Target: a YdeI/OmpD-associated family protein from Actinomycetes, annotated as a bacteriocin-protection protein: MTDVSTPDVGTFAPRTTADWRDWLARNGRSEKEIWLIIHHKDSGTPSPRYHEAIEQALCFGWIDGLHRKHDADSSRLRFTPATRAARGAG
Starting design, a nanobody numbered sequentially from its first residue: QVQLQESGGGLVQAGGSLRLSCAASGSLSGLNRMDWDRQAPGKQRELVATILSSGGTYYADSVKGRFTISRDNAKNTVYLQMNSLKPEDTAVYYCNARKYRDGEPDEDYWGQGTQVTVSS

Predicted starting complex, target first:
Amino acid sequence: MTDVSTPDVGTFAPRTTADWRDWLARNGRSEKEIWLIIHHKDSGTPSPRYHEAIEQALCFGWIDGLHRKHDADSSRLRFTPATRAARGAG
Amino acid sequence: QVQLQESGGGLVQAGGSLRLSCAASGSLSGLNRMDWDRQAPGKQRELVATILSSGGTYYADSVKGRFTISRDNAKNTVYLQMNSLKPEDTAVYYCNARKYRDGEPDEDYWGQGTQVTVSS
């Protein structure tokens, strides 16, 4: 088990909501998904809050779906264009 | 833990309207998102509409301009106003609530569904 490309490939850890907005502006029309790393409030690492990240994504037609633990201090949320956010394969 | 109760489904002729309600109760702090999904016979469940705690909304292309999601925070209730209904809208409609709390696992709650049948 050494597939380090999967955890790091297709992930983005913004330090601010503006960093996330910039990613969406540059990539939102061409990319099909991104796993956003959100650090917990008490982790000491700057990060958007969950609701801030969702609000920015919606401005670009993107929405979260899957939510996973990333490590002890962070979570990963899968964002996709809203037309691809249906439950299951829909 | 969150309990969701849907209501408002029924039989309606094409062109008609229905209003679905989803009342939430229990431990509601941290609810970030409420969705309406639907599942027609033989089809996969699909997202119909979303409302965020901030008030932001999303609609599937197939329902844009006909369906409106809204929320009454005093009643902890989310609504789906469905206008200009088509036979293709026939499905079981499910309410879903998503709860995200910093440092806690994501929580996902579903209602039991309400049937909407649109006759031609």
């Amino acid at each position: 088990m050494t597939d380090v490309s999967t955890p790091d490939v297709g992930t983005f850890a913004p330090r601010t909501t503006a960093d996330w907005r910039d990613w969406l502006a540059r990539n939102g029309r061409s990319e099909k998904e991104i796993w956003l790393i959100i650090h917990h409030k008490d982790s000491g690492t700057p990060s958007p809050r969950y609701h801030e990240a969702i609000e920015q994504a919606l401005c670009f037609g993107w929405i979260d779906g899957l939510h996973r633990k990333h490590d002890a201090d962070s979570s990963r949320l899968r964002f996709t264009p809203a037309t691809r956010a249906a439950r299951g394969a829909g | 833990q969150v309990q969701l109760q849907e209501s408002g489904g029924g039989l309606v002729q094409a062109g008609g309207s229905l209003r679905l309600s989803c009342a939430a109760s229990g431990s509601l702090s941290g609810l970030n998102r409420m969705d309406w999904d639907r599942q027609a016979p033989g089809k996969q469940r699909e997202l119909v509409a979303t409302i965020l705690s901030s008030g932001g909304t999303y609609y599937a292309d197939s329902v844009k301009g006909r369906f409106t999601i809204s929320r009454d925070n005093a009643k902890n209730t989310v609504y789906l106003q469905m206008n200009s209904l088509k036979p293709e809208d026939t499905a079981v409609y499910y309410c879903n609530a998503r709860k995200y709390r910093d440092g806690e696992p994501d929580e996902d709650y579903w209602g039991q569904g309400t049937q909407v049948t649109v006759s031609s």

None of this was tested at the bench: the structures are computed, and every effect on binding is a model's prediction.

The first incumbent is the starting design. In its third binding loop, CDR3, Tyr100 packs against the target's Tyr50 and His67. The first candidate carries a single mutation, tyrosine 100 to phenylalanine, which keeps the ring and removes the hydroxyl. How does it compare?

Result: The mutation is predicted to be neutral, so the incumbent stays. Phe100 still packs on Tyr50 but no longer on His67, and the modelled pose shifts. Elsewhere, Ser54 loses its packing on Glu55, and Asp102 loses its contacts with His40 and the backbone of Lys41. The hydroxyl made no hydrogen bond to the target in the incumbent, which may be why its removal costs little.

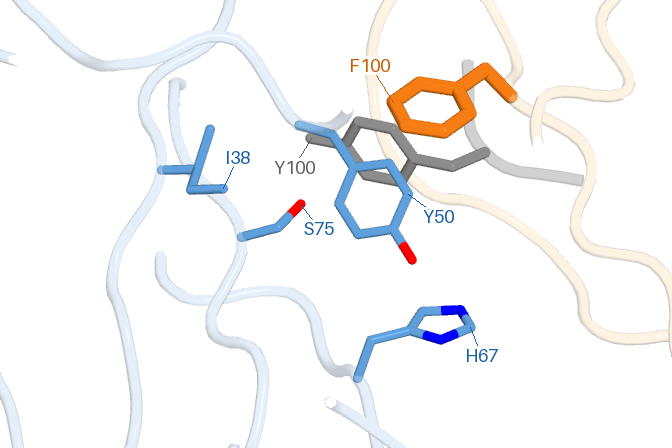
Tyrosine 100 to phenylalanine, with the old side chain in gray, the new one in orange and target residues, including Tyr50 and His67, in blue. Dashes in these pictures mark polar contacts in a single prediction; the description keeps to bonds found in a majority of the models.

Ser54, in CDR2, hydrogen-bonds to the target's Glu55 and packs against it. What happens on mutating serine 54 to isoleucine, a larger, purely hydrophobic side chain?

Result: This candidate is predicted to be tolerated, no better and no worse than the incumbent, which remains in place. Ile54 still packs on Glu55 but cannot replace the side-chain hydrogen bond. Perhaps that bond adds little, or the extra hydrophobic bulk makes up for it.

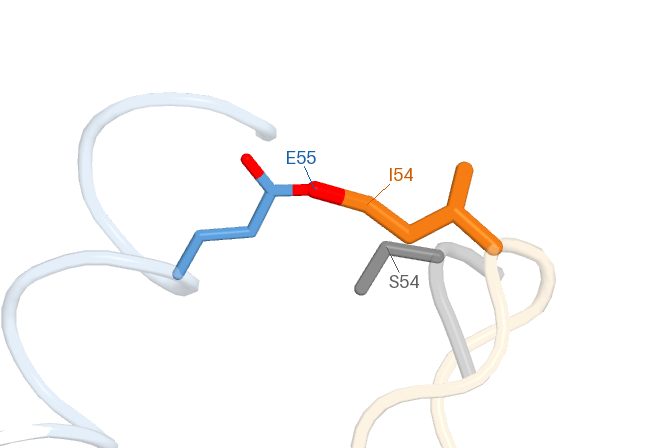
Serine 54 to isoleucine, beside the target's Glu55.

Gly103 lies near the tip of CDR3, with only a marginal contact to the target's His40. Could a large aromatic side chain find more to hold there? The mutation is glycine 103 to tyrosine.

Result: The candidate underperforms the incumbent in silico and is set aside. The model does not place the new complex with confidence, so no contacts can be credited to Tyr103. A plausible reason is size: a bulky ring may not fit where glycine had no side chain at all.

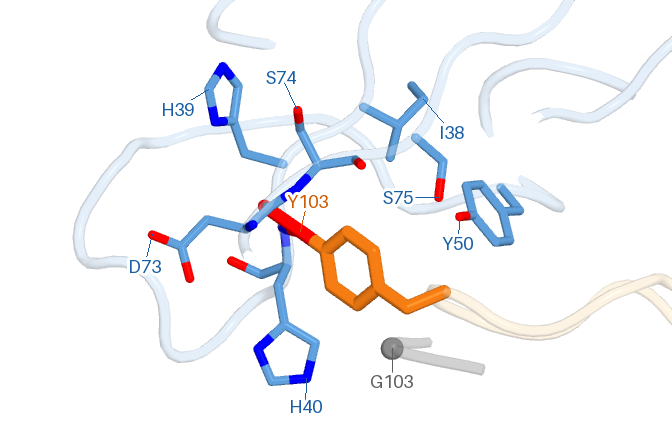
Glycine 103 to tyrosine, with nearby target residues including His40 and Tyr50.

Next to it, Asp102 is busier. It forms a salt bridge with the target's Arg49, hydrogen-bonds to the backbone of Lys41, and packs on His40 and Lys41. What does asparagine do here, similar in size but uncharged?

Result: Aspartate 102 to asparagine is predicted to be deleterious, and the incumbent holds. The predicted placement of the variant is too uncertain to read contacts from. Losing the negative charge opposite Arg49 is the likeliest cause, since the two side chains are otherwise much alike.

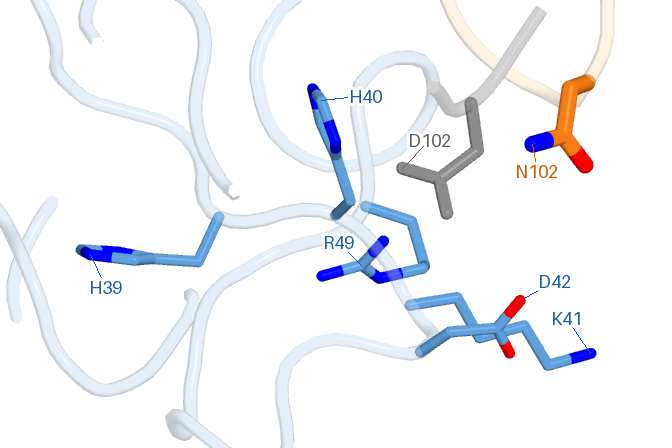
Aspartate 102 to asparagine, near the target's His40, Lys41 and Arg49.

In CDR2, Tyr58 packs on the target's Ala82 and hydrogen-bonds to that residue's backbone. Would a long, positively charged side chain serve as well? This candidate carries tyrosine 58 to arginine.

Result: It is predicted to be damaging, so the incumbent is unchanged. The modelled complex is not reliable enough to show what Arg58 touches. The likely difficulty is that a charged group replaces an aromatic ring beside a small, nonpolar residue.

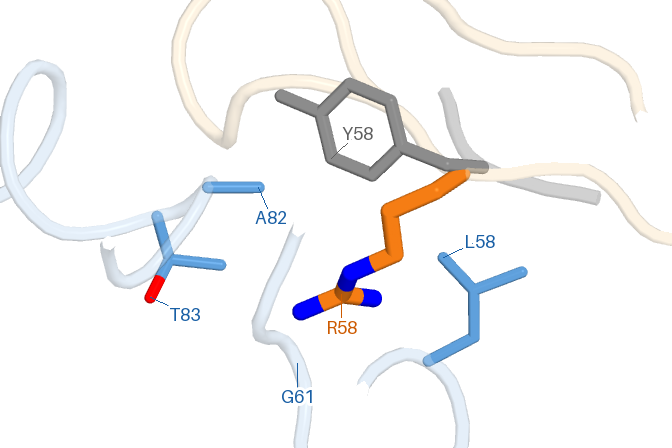
Tyrosine 58 to arginine, with target residues including Leu58 and Ala82.

Back at Ser54, which hydrogen-bonds to and packs on the target's Glu55, the side chain can be removed altogether. What does serine 54 to glycine do?

Result: In silico, the candidate performs about as well as the incumbent, which is kept. Gly54 has no lasting contact with the target. Isoleucine at this position also left the prediction roughly level, so the contact with Glu55 seems to contribute little here.

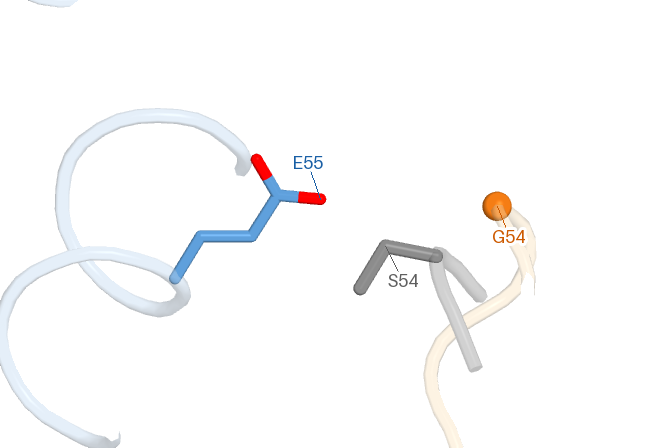
Serine 54 to glycine, facing the target's Glu55.

Leu52, also in CDR2, packs on Ile54 and Leu58, two hydrophobic residues on the target's helices. What follows from leucine 52 to arginine?

Result: The candidate underperforms in silico, and the incumbent survives. No trustworthy arrangement emerges for Arg52. The probable cost is placing a positive charge where the neighbouring target side chains are greasy and offer it no partner.

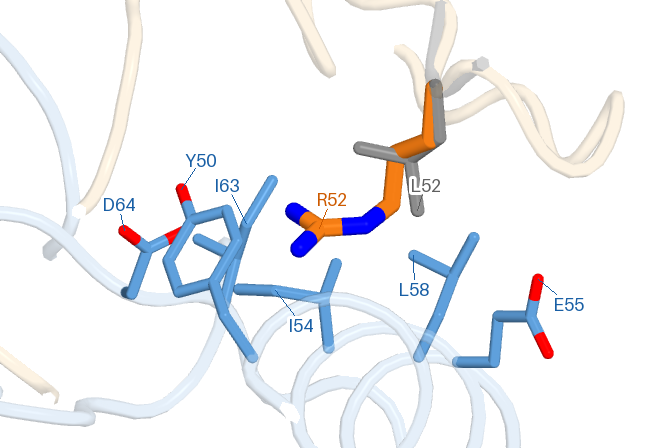
Leucine 52 to arginine, laid onto the earlier design's pose, with the target's Ile54 and Leu58 among the residues drawn.

Asp102 still has its salt bridge with the target's Arg49, its hydrogen bond to the backbone of Lys41, and its packing on His40 and Lys41. Can aromatic surface stand in for the charge? The mutation is aspartate 102 to tyrosine.

Result: This is predicted to be deleterious, and the incumbent remains. Where Tyr102 would settle is unclear from the model. As with asparagine, the negative charge facing Arg49 is gone, and the ring apparently does not compensate.

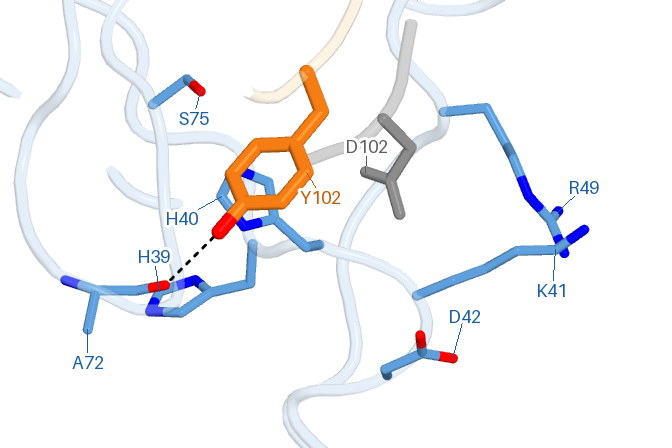
Aspartate 102 to tyrosine, near the target's His40, Lys41 and Arg49.

Arg33, in CDR1, packs on the target's Ile63, forms a salt bridge with Asp64, and hydrogen-bonds to the backbone of Asp64. It also sits close to Arg87, a residue of like charge. What if its own charge is reversed, arginine 33 to aspartate?

Result: The mutation is predicted to be damaging, so the incumbent stands. Its pose is too doubtful for new contacts to be described. Asp33 would bring a negative charge towards the target's negative Asp64, so an attraction probably becomes a repulsion; any relief near Arg87 does not appear to offset it.

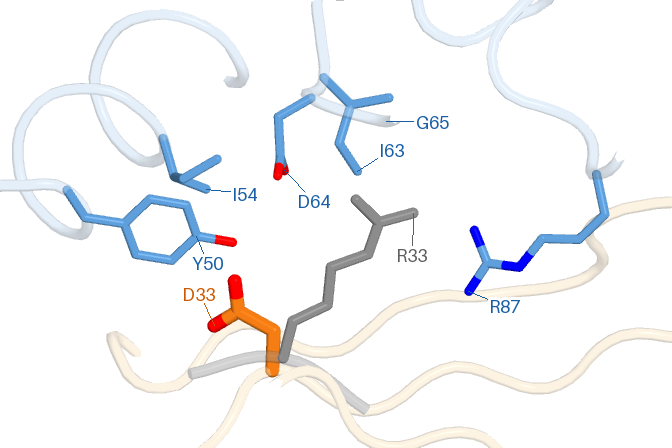
Arginine 33 to aspartate, laid onto the earlier design's pose, with the target's Ile63, Asp64 and Arg87 among the residues drawn.

One more replacement for Asp102, whose partners are the target's Arg49, Lys41 and His40: aspartate 102 to glutamine, which is polar, slightly longer and uncharged. Does the added reach help?

Result: The candidate does worse than the incumbent in silico and is dropped. Gln102 has no dependable modelled position. Asparagine, tyrosine and glutamine all lack the negative charge, and all three are predicted to be unfavorable, which strengthens the inference that the charge matters.

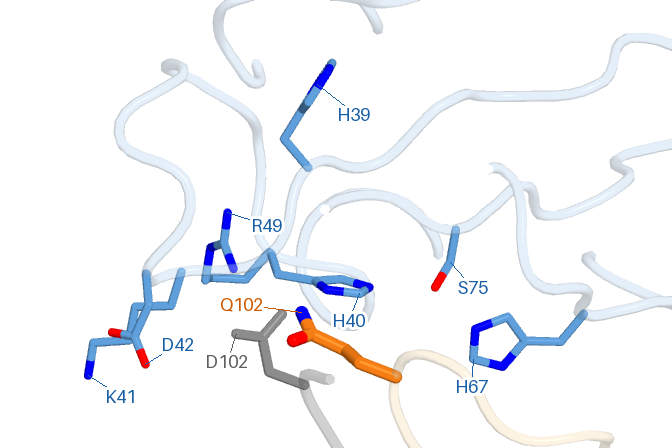
Aspartate 102 to glutamine, near the target's His40, Lys41 and Arg49.

Gly56, in CDR2, only grazes the target's Leu58. Glu55 is close by on the same helix. What does glycine 56 to arginine do?

Result: The candidate outperforms the incumbent in silico and takes its place. Arg56 now packs on Glu55, while Ser54 loses its own packing there. Opposite charges probably favor the new neighbour, and Ser54 had already looked expendable.

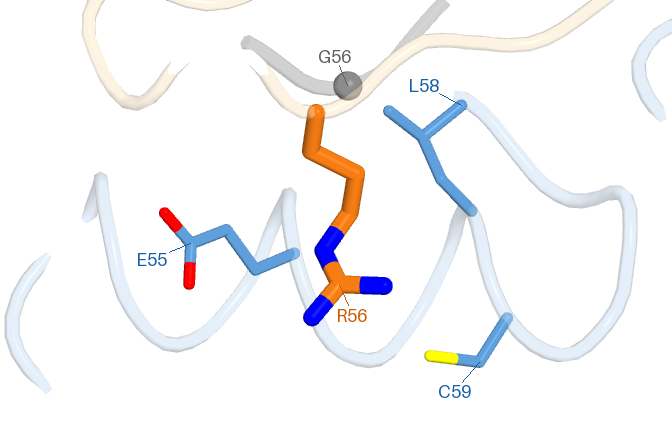
Glycine 56 to arginine, with the target's Glu55, Leu58 and Cys59.

The incumbent now carries Arg56. In it, Tyr58 packs on the target's Leu58 and Ala82. What changes with a larger aromatic, tyrosine 58 to tryptophan?

Result: The mutation is predicted to be strongly beneficial, a large gain, and this candidate becomes the incumbent. Trp58 keeps both contacts and adds Thr83. Elsewhere, Thr50 now packs on Leu58, and Tyr100 hydrogen-bonds to Ser75. The broader ring system likely covers more of this mostly nonpolar patch, where arginine fared poorly.

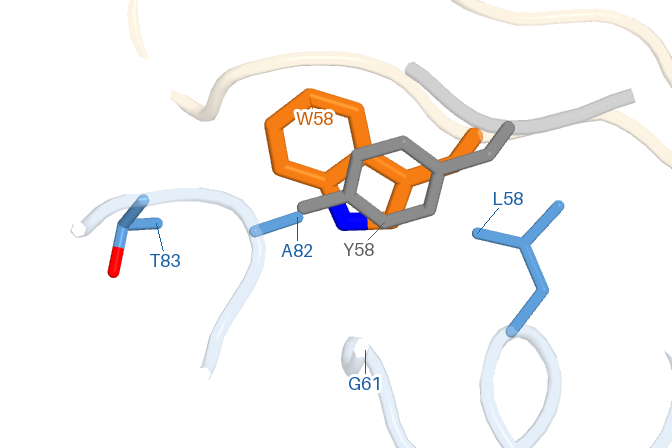
Tyrosine 58 to tryptophan, with the target's Leu58, Ala82 and Thr83 among the residues drawn.

With Arg56 and Trp58 both in place, attention turns to Asp35 in CDR1, which forms a salt bridge with the target's Arg87. What does aspartate 35 to tyrosine do?

Result: It is predicted to be damaging, and the incumbent is retained. Tyr35 keeps no stable contact with the target, and the pose shifts. Leu47 gains packing on Ala82, and Pro105 on Tyr50 and His67, but Asn32 loses Tyr50 and Thr50 loses Ile63. Losing the charge pairing with Arg87 probably outweighs those gains.

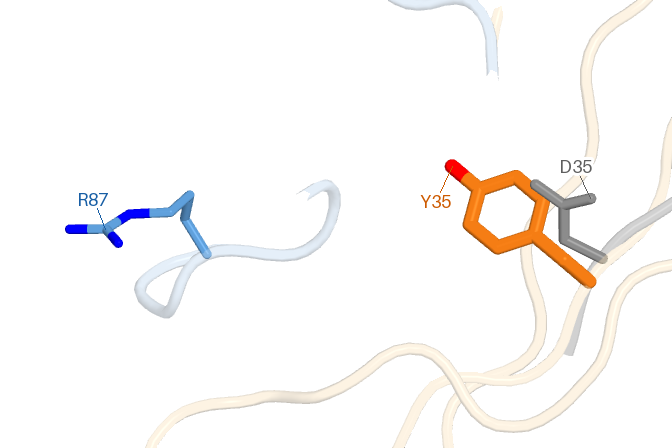
Aspartate 35 to tyrosine, beside the target's Arg87.

Asp106, in CDR3, hydrogen-bonds to the target's His67 and packs on it. What happens with a smaller, neutral polar residue, aspartate 106 to serine?

Result: The candidate is predicted to be advantageous and becomes the incumbent. Ser106 keeps both the hydrogen bond and the packing on His67, so the local contacts do not explain the gain. Arg98 now packs on Gly65 and is no longer close to the like-charged Arg87, which may help; against that, Asp37 loses packing on Arg87 and Tyr100 loses its hydrogen bond to Ser75.

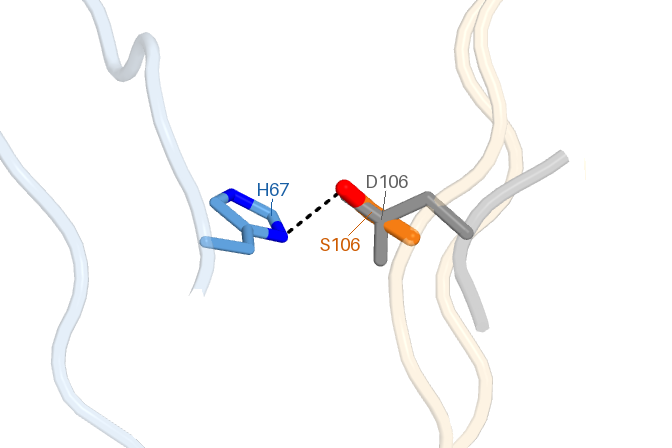
Aspartate 106 to serine, beside the target's His67.

The incumbent now combines Arg56, Trp58 and Ser106, and its Leu52 packs on the target's Ile54, Glu55 and Leu58. In this new setting, how does leucine 52 to arginine fare?

Result: It is predicted to be severely deleterious, a larger loss than the same mutation caused in the starting design. The incumbent stays. Again the model gives no firm placement for Arg52. Exchanging hydrophobic packing for a charge remains the likely problem, even with Glu55 nearby.

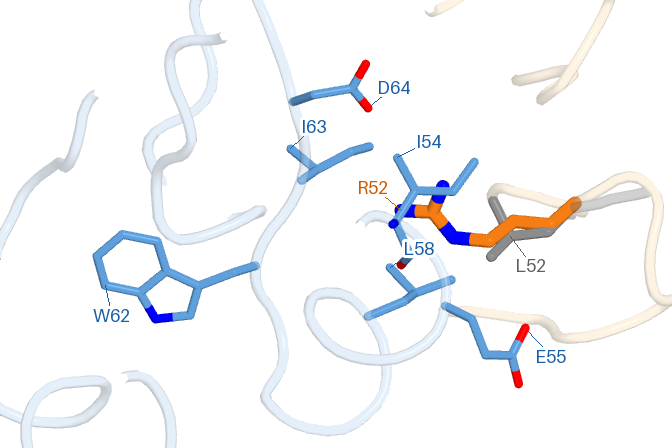
Leucine 52 to arginine, laid onto the earlier design's pose, with the target's Ile54, Glu55 and Leu58 among the residues drawn.

Arg98, in CDR3, forms a salt bridge with the target's Asp64, hydrogen-bonds to the backbone of Gly65 and packs on Gly65. What is left after arginine 98 to serine?

Result: The candidate underperforms the incumbent in silico and is not adopted. Ser98 makes no lasting contact with the target. The short, neutral side chain cannot supply the positive charge that paired with Asp64, which plausibly accounts for the loss.

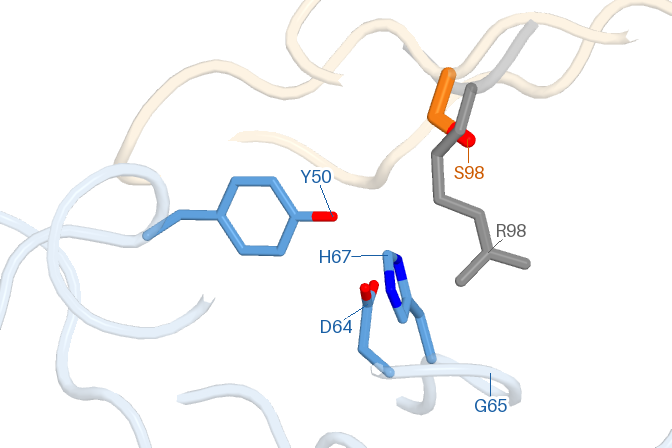
Arginine 98 to serine, with the target's Asp64 and Gly65 among the residues drawn.

The best design overall is therefore the last incumbent, which carries glycine 56 to arginine, tyrosine 58 to tryptophan and aspartate 106 to serine. It is predicted to be far better than the starting design.

Final design: QVQLQESGGGLVQAGGSLRLSCAASGSLSGLNRMDWDRQAPGKQRELVATILSSGRTWYADSVKGRFTISRDNAKNTVYLQMNSLKPEDTAVYYCNARKYRDGEPSEDYWGQGTQVTVSS

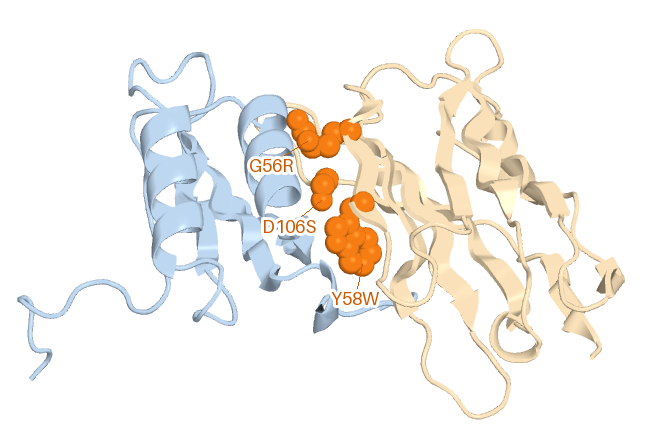
The whole final complex, with the target in pale blue, the binder in pale orange and the side chains that differ from the start as orange spheres.

What does this target want from a binder? The predictions favor matching its charges and covering its nonpolar helix surface. Positive side chains suit positions 33 and 98, which both pair with the target's Asp64; reversing the first or neutralizing the second is predicted to hurt. Negative side chains suit position 35, opposite Arg87, and position 102, opposite Arg49, where three uncharged replacements all fared worse.

Position 52 calls for a hydrophobic side chain against Ile54 and Leu58, and arginine is best avoided there. Position 58 favors a broad aromatic over Leu58, Ala82 and Thr83, with tryptophan ahead of tyrosine and arginine unfavorable. At position 56, arginine is favored near Glu55, with which it forms a salt bridge in the final model.

Other positions are more forgiving or less clear. Position 54 tolerates isoleucine or glycine, and position 100 tolerates phenylalanine, though both were tested only in the starting design. Serine at 106 is favored over aspartate for reasons the contacts leave open. Position 103 is best kept small, judging from tyrosine alone.